The target is the DUF3558 domain-containing protein from Actinophytocola.

Target sequence: MTAAVLGVATLGALVACDSATEGQPKPTETGSQSSETSSEPTTSESEEPEYSLARLCELLSSDEAEELGGSAEGEKGNSLRDGHAICTWENETSLMVGFQEGVTTANVDTGPSITNTPTEIDGLPAVQSLNTDTVVSCDVLVDLPSGRLVHATAGVLSAGEGKYDPCEVANQMANLIIPRVKDQ

Starting minibinder: MPKKTVKHAEIPGKELPLKVELPLDDPRYRNVELGIRAKEIEEDGKKKLRYLVFRSGKVQRNPAGEVVVDDLNPKEVRVKMPVYGDPVEVIVRR

Folding the sequences together gives this model.
């Protein structure tokens, strides 16, 4: 669809897509007809959104984030080390997603409290990284074909203690996210 | 081993004027990059602050420490981070 409708309606229209035309049908001053097409009974949008690594907080729906123990709404932020964009959902768990360039799963850190396990997400090379020397958390790190590395992290916060396995949550998170961004 | 006071560390956000202290004399912390996020939360209908300390590696990004306090304007918060076998205390000051 061109942004044409676009004119005003594209402004997200007054909160309702159809209100922009306010009964005034078509532009040619004659307008009228096209809106007719809205006779289709659109129940709820079952079409998946356009997912993008540029919109990290849209990579999980509110229901998906809450099922993983996070908050319903994601919060935008930046990684402390290199400033790359991230999104977090925090409630009983602390969920995080972001991506990096110039690194791969071969670059994972090691240490006495870190257990790295090679794995696959949606057929892509990945590493599961469990950290047990801190708040118990798990990263699932996935190499995309583009050369980008996606990180999906889950930590179990005090409110979620005893309810979640951080690596199970991180893997579920990655299995939702990676198919949505696999070609990006 | 004696408990060590955390000295100043990177403060990630702008929501609160936070200072973080790390133990500088422990070699294990020379390669650790830490960040602090403070977020207002609600538990049982009451507003609280959650402080999370994140550890950042080359590619991993992990929450490392947590404390929840009732005071929405604390002057000092201490977050324990049992790292590498020693108790570490991150001190967040306004």

Every structure and binding effect described here is computed, not measured.

## Mutant 1

With K58→R + R61→K, computed binding is essentially unchanged, so the starting design stays. Arginine at binder loop position 58 keeps the contacts with target Q100, N107 and D109. On binder strand 5, lysine 61 gives up target S79, D82 and M96 but packs against H84 and H151, suggesting that another long, basic side chain can serve here.

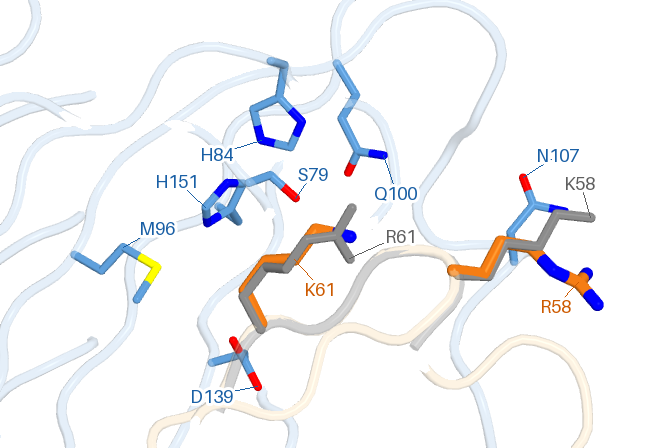
R61→K and K58→R, with old side chains gray, new ones orange, and target residues including H84, Q100 and H151 blue. Here and below, any dashes link polar atoms that lie close in one sampled model; a bond that most other predictions lack is treated as absent in the text.

## Mutant 2

K58→E + P63→H is predicted to bind worse. Binder residue 58 loses its backbone hydrogen bond to target D109, perhaps through charge repulsion. Histidine 63, on strand 5, adds a hydrogen bond to target S94, but binder R61 loses its salt bridge to target D82. Either substitution could be responsible.

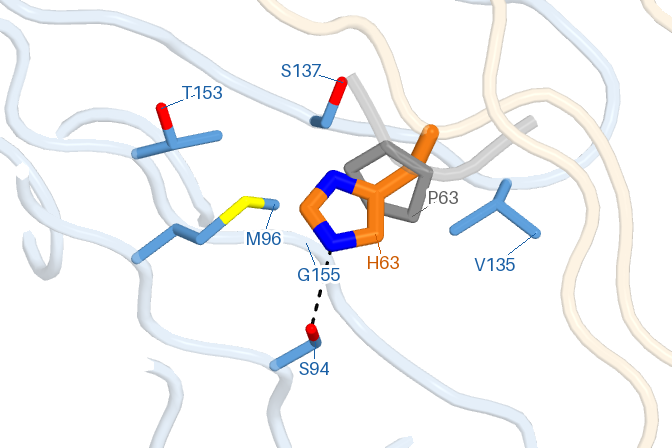
P63→H with target S94, V135, S137 and G155.

## Mutant 3

The modelled interaction gets weaker with Q60→Y + P63→V. On binder strand 5, Q60 hydrogen-bonds to target S129 and the D109 backbone while resting against V108 and L141. Tyrosine trades these for target Q100 and H151, probably fitting the glutamine's site poorly. Valine 63 touches target V135 in place of S94 and S137.

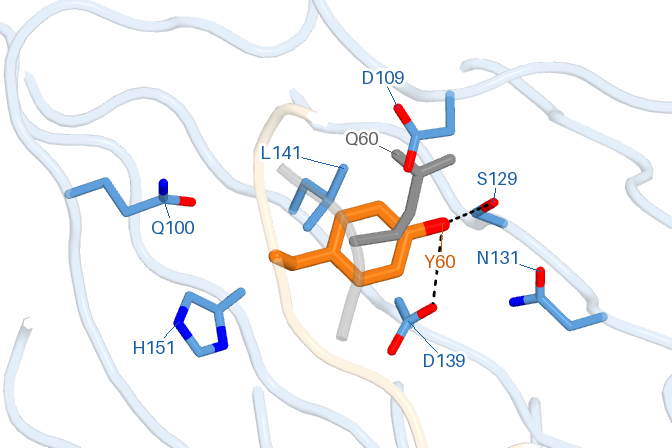
Q60→Y with target Q100, D109, S129 and H151.

## Mutant 4

R37→M + A64→W sends computed binding sharply down. Methionine on binder strand 3 cannot make arginine's hydrogen bond to the target N78 backbone. Tryptophan 64 reaches target D133 but loses alanine's main-chain bond to V135, so its bulk may disturb how strand 5 pairs with the target.

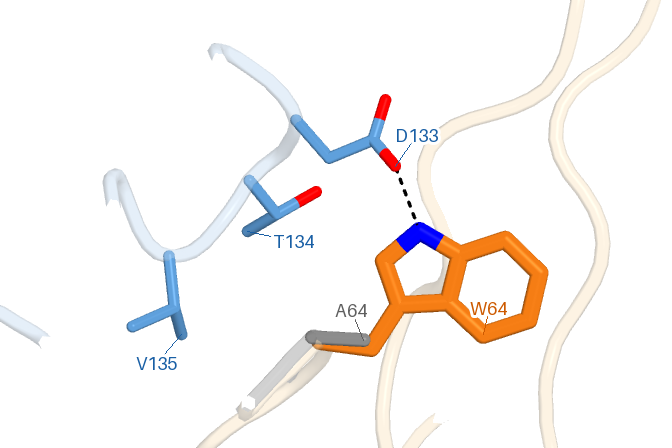
A64→W with target D133, T134 and V135.

## Mutant 5

For G57→K + R61→H, computed binding goes down. Lysine in the binder loop gains a backbone hydrogen bond to target R81. Histidine 61 bonds to target Q100 but loses arginine's polar links to S79, D82, D139 and T153, a loss that may outweigh the gains.

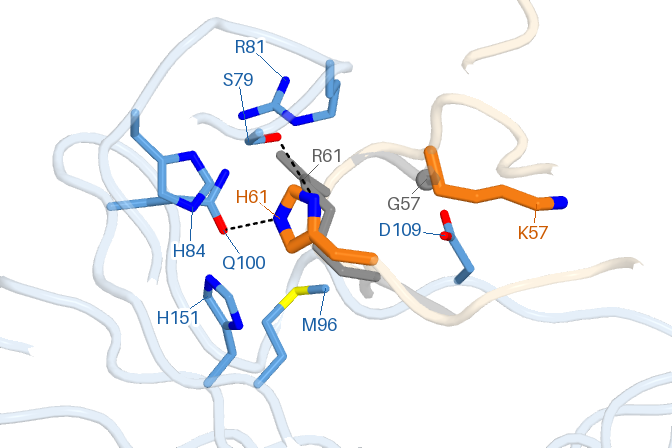
R61→H and G57→K with target S79, R81, H84, Q100 and H151.

## Mutant 6

I36→R + K58→R is predicted to bind far worse. The binder cannot be placed reliably, leaving no new contacts to read. Because K58→R is tolerated in mutant 1, suspicion falls on strand 3 residue I36. It only grazes target L80, so a charge there might instead upset the binder's own fold.

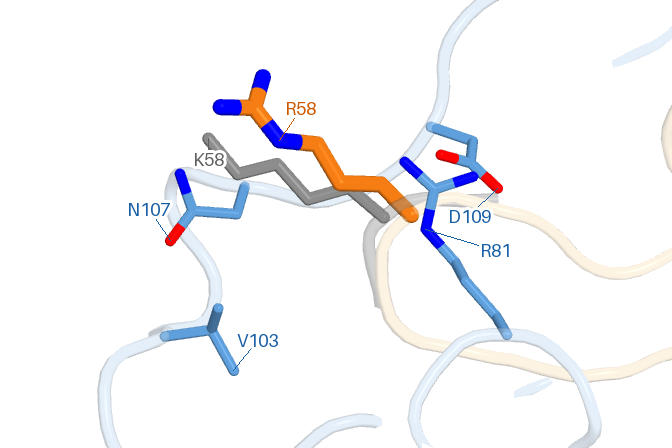
K58→R with target R81, V103, N107 and D109.

## Mutant 7

With L52→K + R61→G, the modelled interaction gets much weaker. On binder strand 4, lysine 52 exchanges packing against target E90 and L157 for a salt bridge to E90. Glycine 61 loses arginine's whole network and merely brushes target M96. The new charge pair apparently cannot make up for these losses.

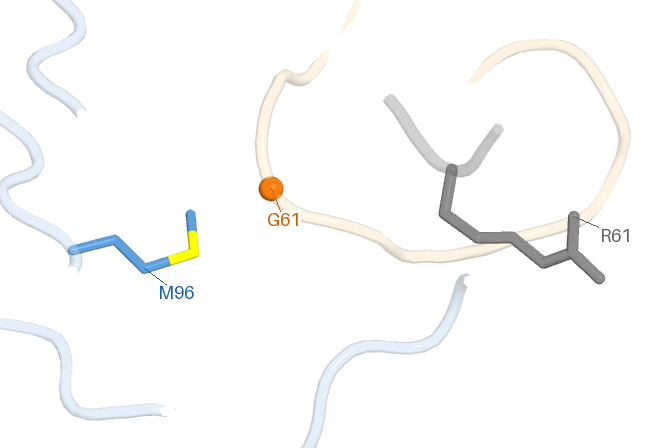
R61→G with target M96, the old binder overlaid on the new pose.

## Mutant 8

Computed binding falls steeply with R50→N + P63→N. Originally, R50 on binder strand 4 bonds to the target N91 backbone and lies against L157, while binder P63 sits on target S94 and S137. Asparagine offers neither arginine's reach nor proline's rigidity, but without a dependable model of this complex, that explanation is tentative.

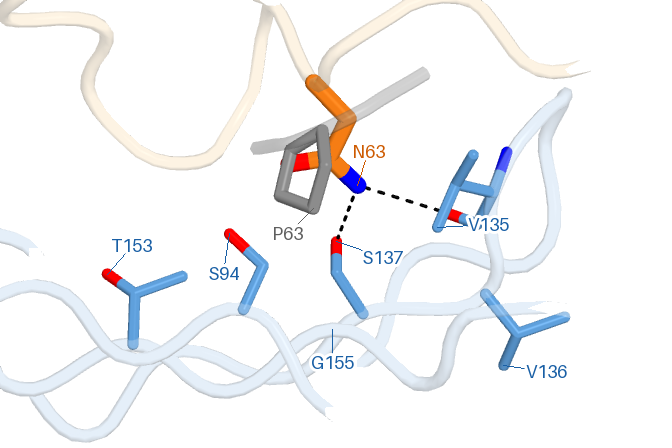
P63→N with target S94, V135 and S137.

## Mutant 9

G65→A + E66→A is predicted to bind much worse, and no trustworthy binding geometry emerges. On strand 5, alanine removes the glutamate that packs against target L157 and hydrogen-bonds to S158. Binder G65 hardly touches the target, though an added methyl could crowd the strand. The two effects cannot be separated.

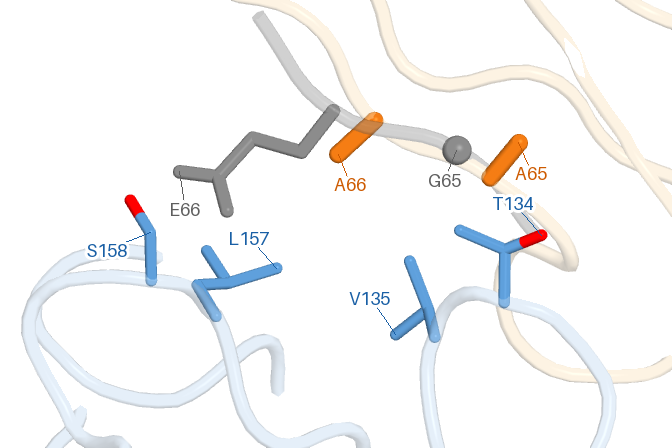
E66→A and G65→A with target T134, V135, L157 and S158.

## Mutant 10

P12→M + K58→D weakens the modelled interaction. Binder loop position 12 has no stable target contact in either form. Aspartate 58 loses the hold on target Q100, N107 and D109 and only skims R81, while binder L52 and F54 come away from target L157 and M96, suggesting a wider shift.

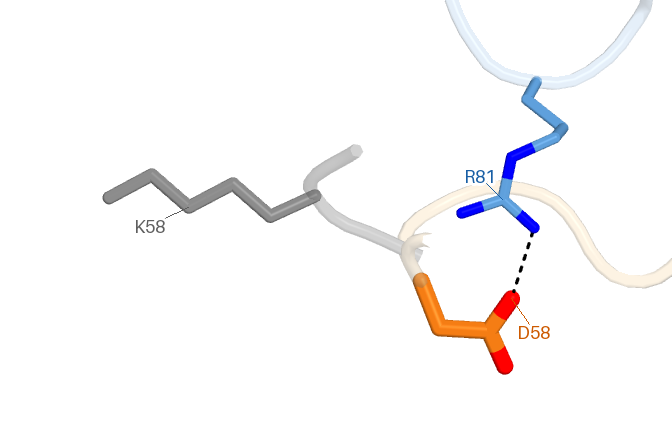
K58→D with target R81, the old binder overlaid on the new pose.

## Mutant 11

K39→R + P82→L is predicted to bind better and becomes the best design so far. On binder strand 3, arginine keeps lysine's salt bridge to target E75 and adds E90, as its broad guanidinium group allows. Leucine on strand 6 turns a glancing contact into packing against target D133 and a backbone hydrogen bond to T134. Both may contribute.

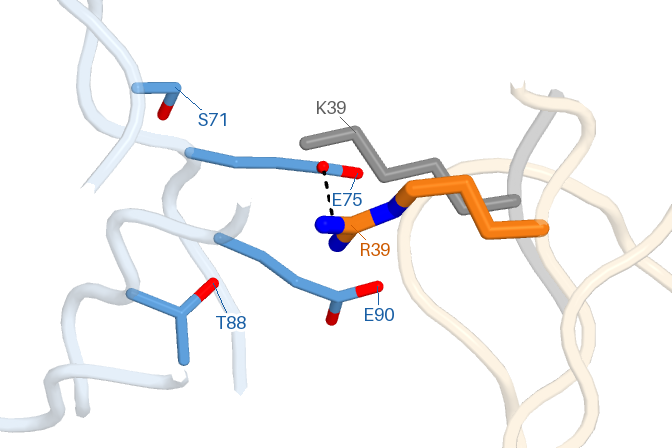
K39→R with target S71, E75, T88 and E90.

## Mutant 12

Adding P12→F + G57→T makes computed binding go up, and both are carried forward. Threonine in the binder loop retains the backbone bond that glycine now makes to target R81 and adds side-chain packing against D109. Elsewhere, binder Y84 gains a hydrogen bond to target D109. Phenylalanine 12 makes no lasting target contact, so any part it plays is unexplained.

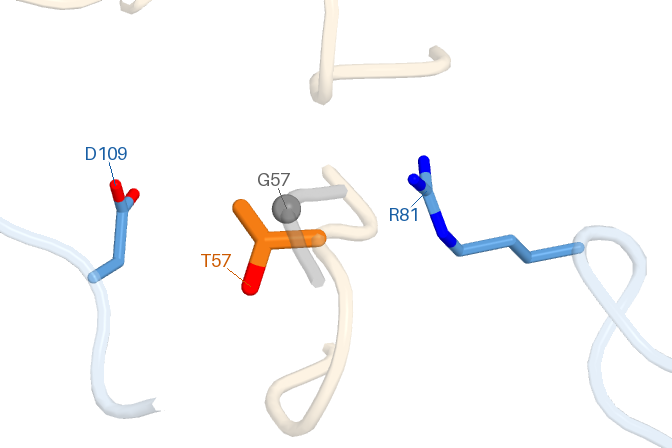
G57→T with target R81 and D109.

## Mutant 13

R50→G + A64→G is predicted to bind worse than the best design so far. Removing the binder's arginine costs a salt bridge to target E90, along with the N91 and L157 contacts. Glycine 64 preserves the main-chain bond to target V135, making position 50 the likelier cause, although extra flexibility could also matter.

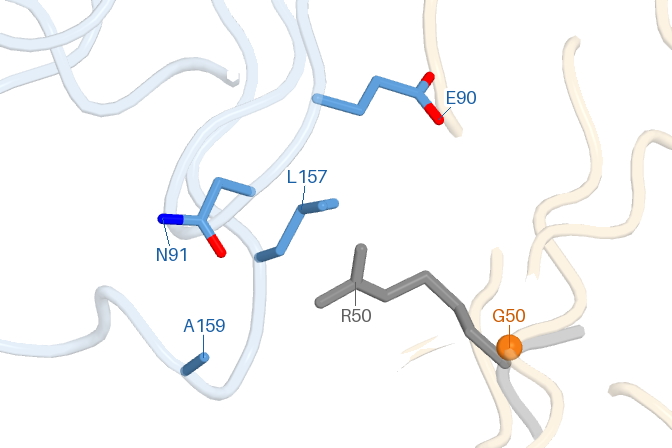
R50→G with target E90, N91, L157 and A159.

## Mutant 14

With S56→L + K58→D, the modelled interaction gets stronger, and both substitutions are kept. Where serine on binder strand 4 leans on target R81, leucine makes a backbone bond to it and a hydrophobic contact with L80. Aspartate 58 trades packing against target V103 and N107 for a salt bridge to R81. That bridge is absent in mutant 10, so aspartate's value seems to depend on its surroundings.

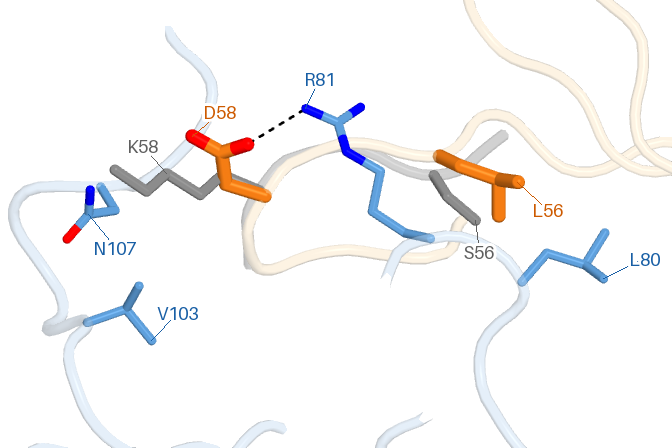
K58→D and S56→L with target L80, R81, V103 and N107.

## Mutant 15

E33→Y + N62→I lowers computed binding relative to mutant 14. Tyrosine on binder strand 3 still lies against target R81 but cannot form glutamate's salt bridge. Isoleucine on strand 5 still touches target N131 but drops asparagine's hydrogen bonds to S137 and D139. Packing alone appears insufficient at one or both sites.

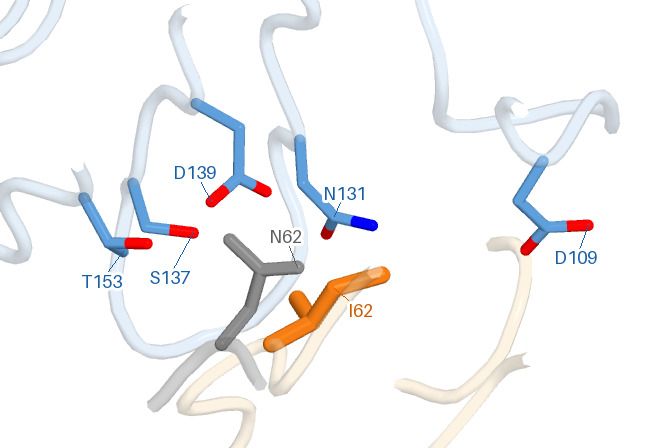
N62→I with target N131, S137 and D139.

## Mutant 16

Y29→F + R61→S is predicted to bind worse and is not kept. Binder loop residue Y29 hydrogen-bonds to target T110 and lies along G111 and P112. Phenylalanine loses all of this, suggesting that the hydroxyl anchors the ring. Serine 61 also forfeits arginine's packing against target I86 and M96.

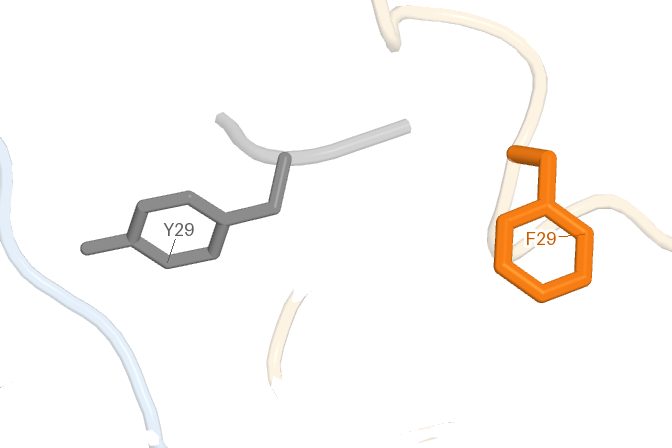
Y29→F with the old binder overlaid on the new pose and no target residue near enough to draw.

## The final design

Mutant 14 is the best overall and is predicted to bind far better than the start. It carries P12→F + K39→R + S56→L + G57→T + K58→D + P82→L.

Final sequence: MPKKTVKHAEIFGKELPLKVELPLDDPRYRNVELGIRAREIEEDGKKKLRYLVFRLTDVQRNPAGEVVVDDLNPKEVRVKMLVYGDPVEVIVRR

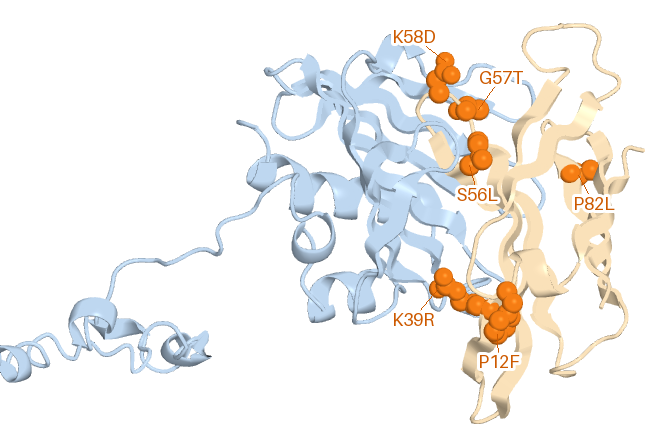
The final complex, with the target pale blue, the binder pale orange, and side chains that differ from the start as orange spheres.

## What the predictions favor

The predictions favor keeping binder strand 5 intact: Q60 and N62 offering amides to target S129, S137 and D139, a long basic residue at 61, proline at 63, a small residue at 64 pairing with the target V135 backbone, and G65 followed by E66, which engages target L157 and S158.

Around that strand, they favor complementary charges. Binder R37, R39 and R50 gather on target E90, with R39 also reaching E75, while binder E33 and, given suitable neighbors, D58 pair with target R81. Binder L56 supplies hydrophobic packing against target L80, binder T57 meets target D109, and the binder's tyrosines 29 and 84 cover the target loop around P112.

They disfavor shortening binder residues 50 or 61, adding bulk at 60 or 64, replacing P63, charging position 36, and changing the polar groups at 29, 33, 62 or 66. Because every substitution is tested in a pair, each single-position preference remains an inference.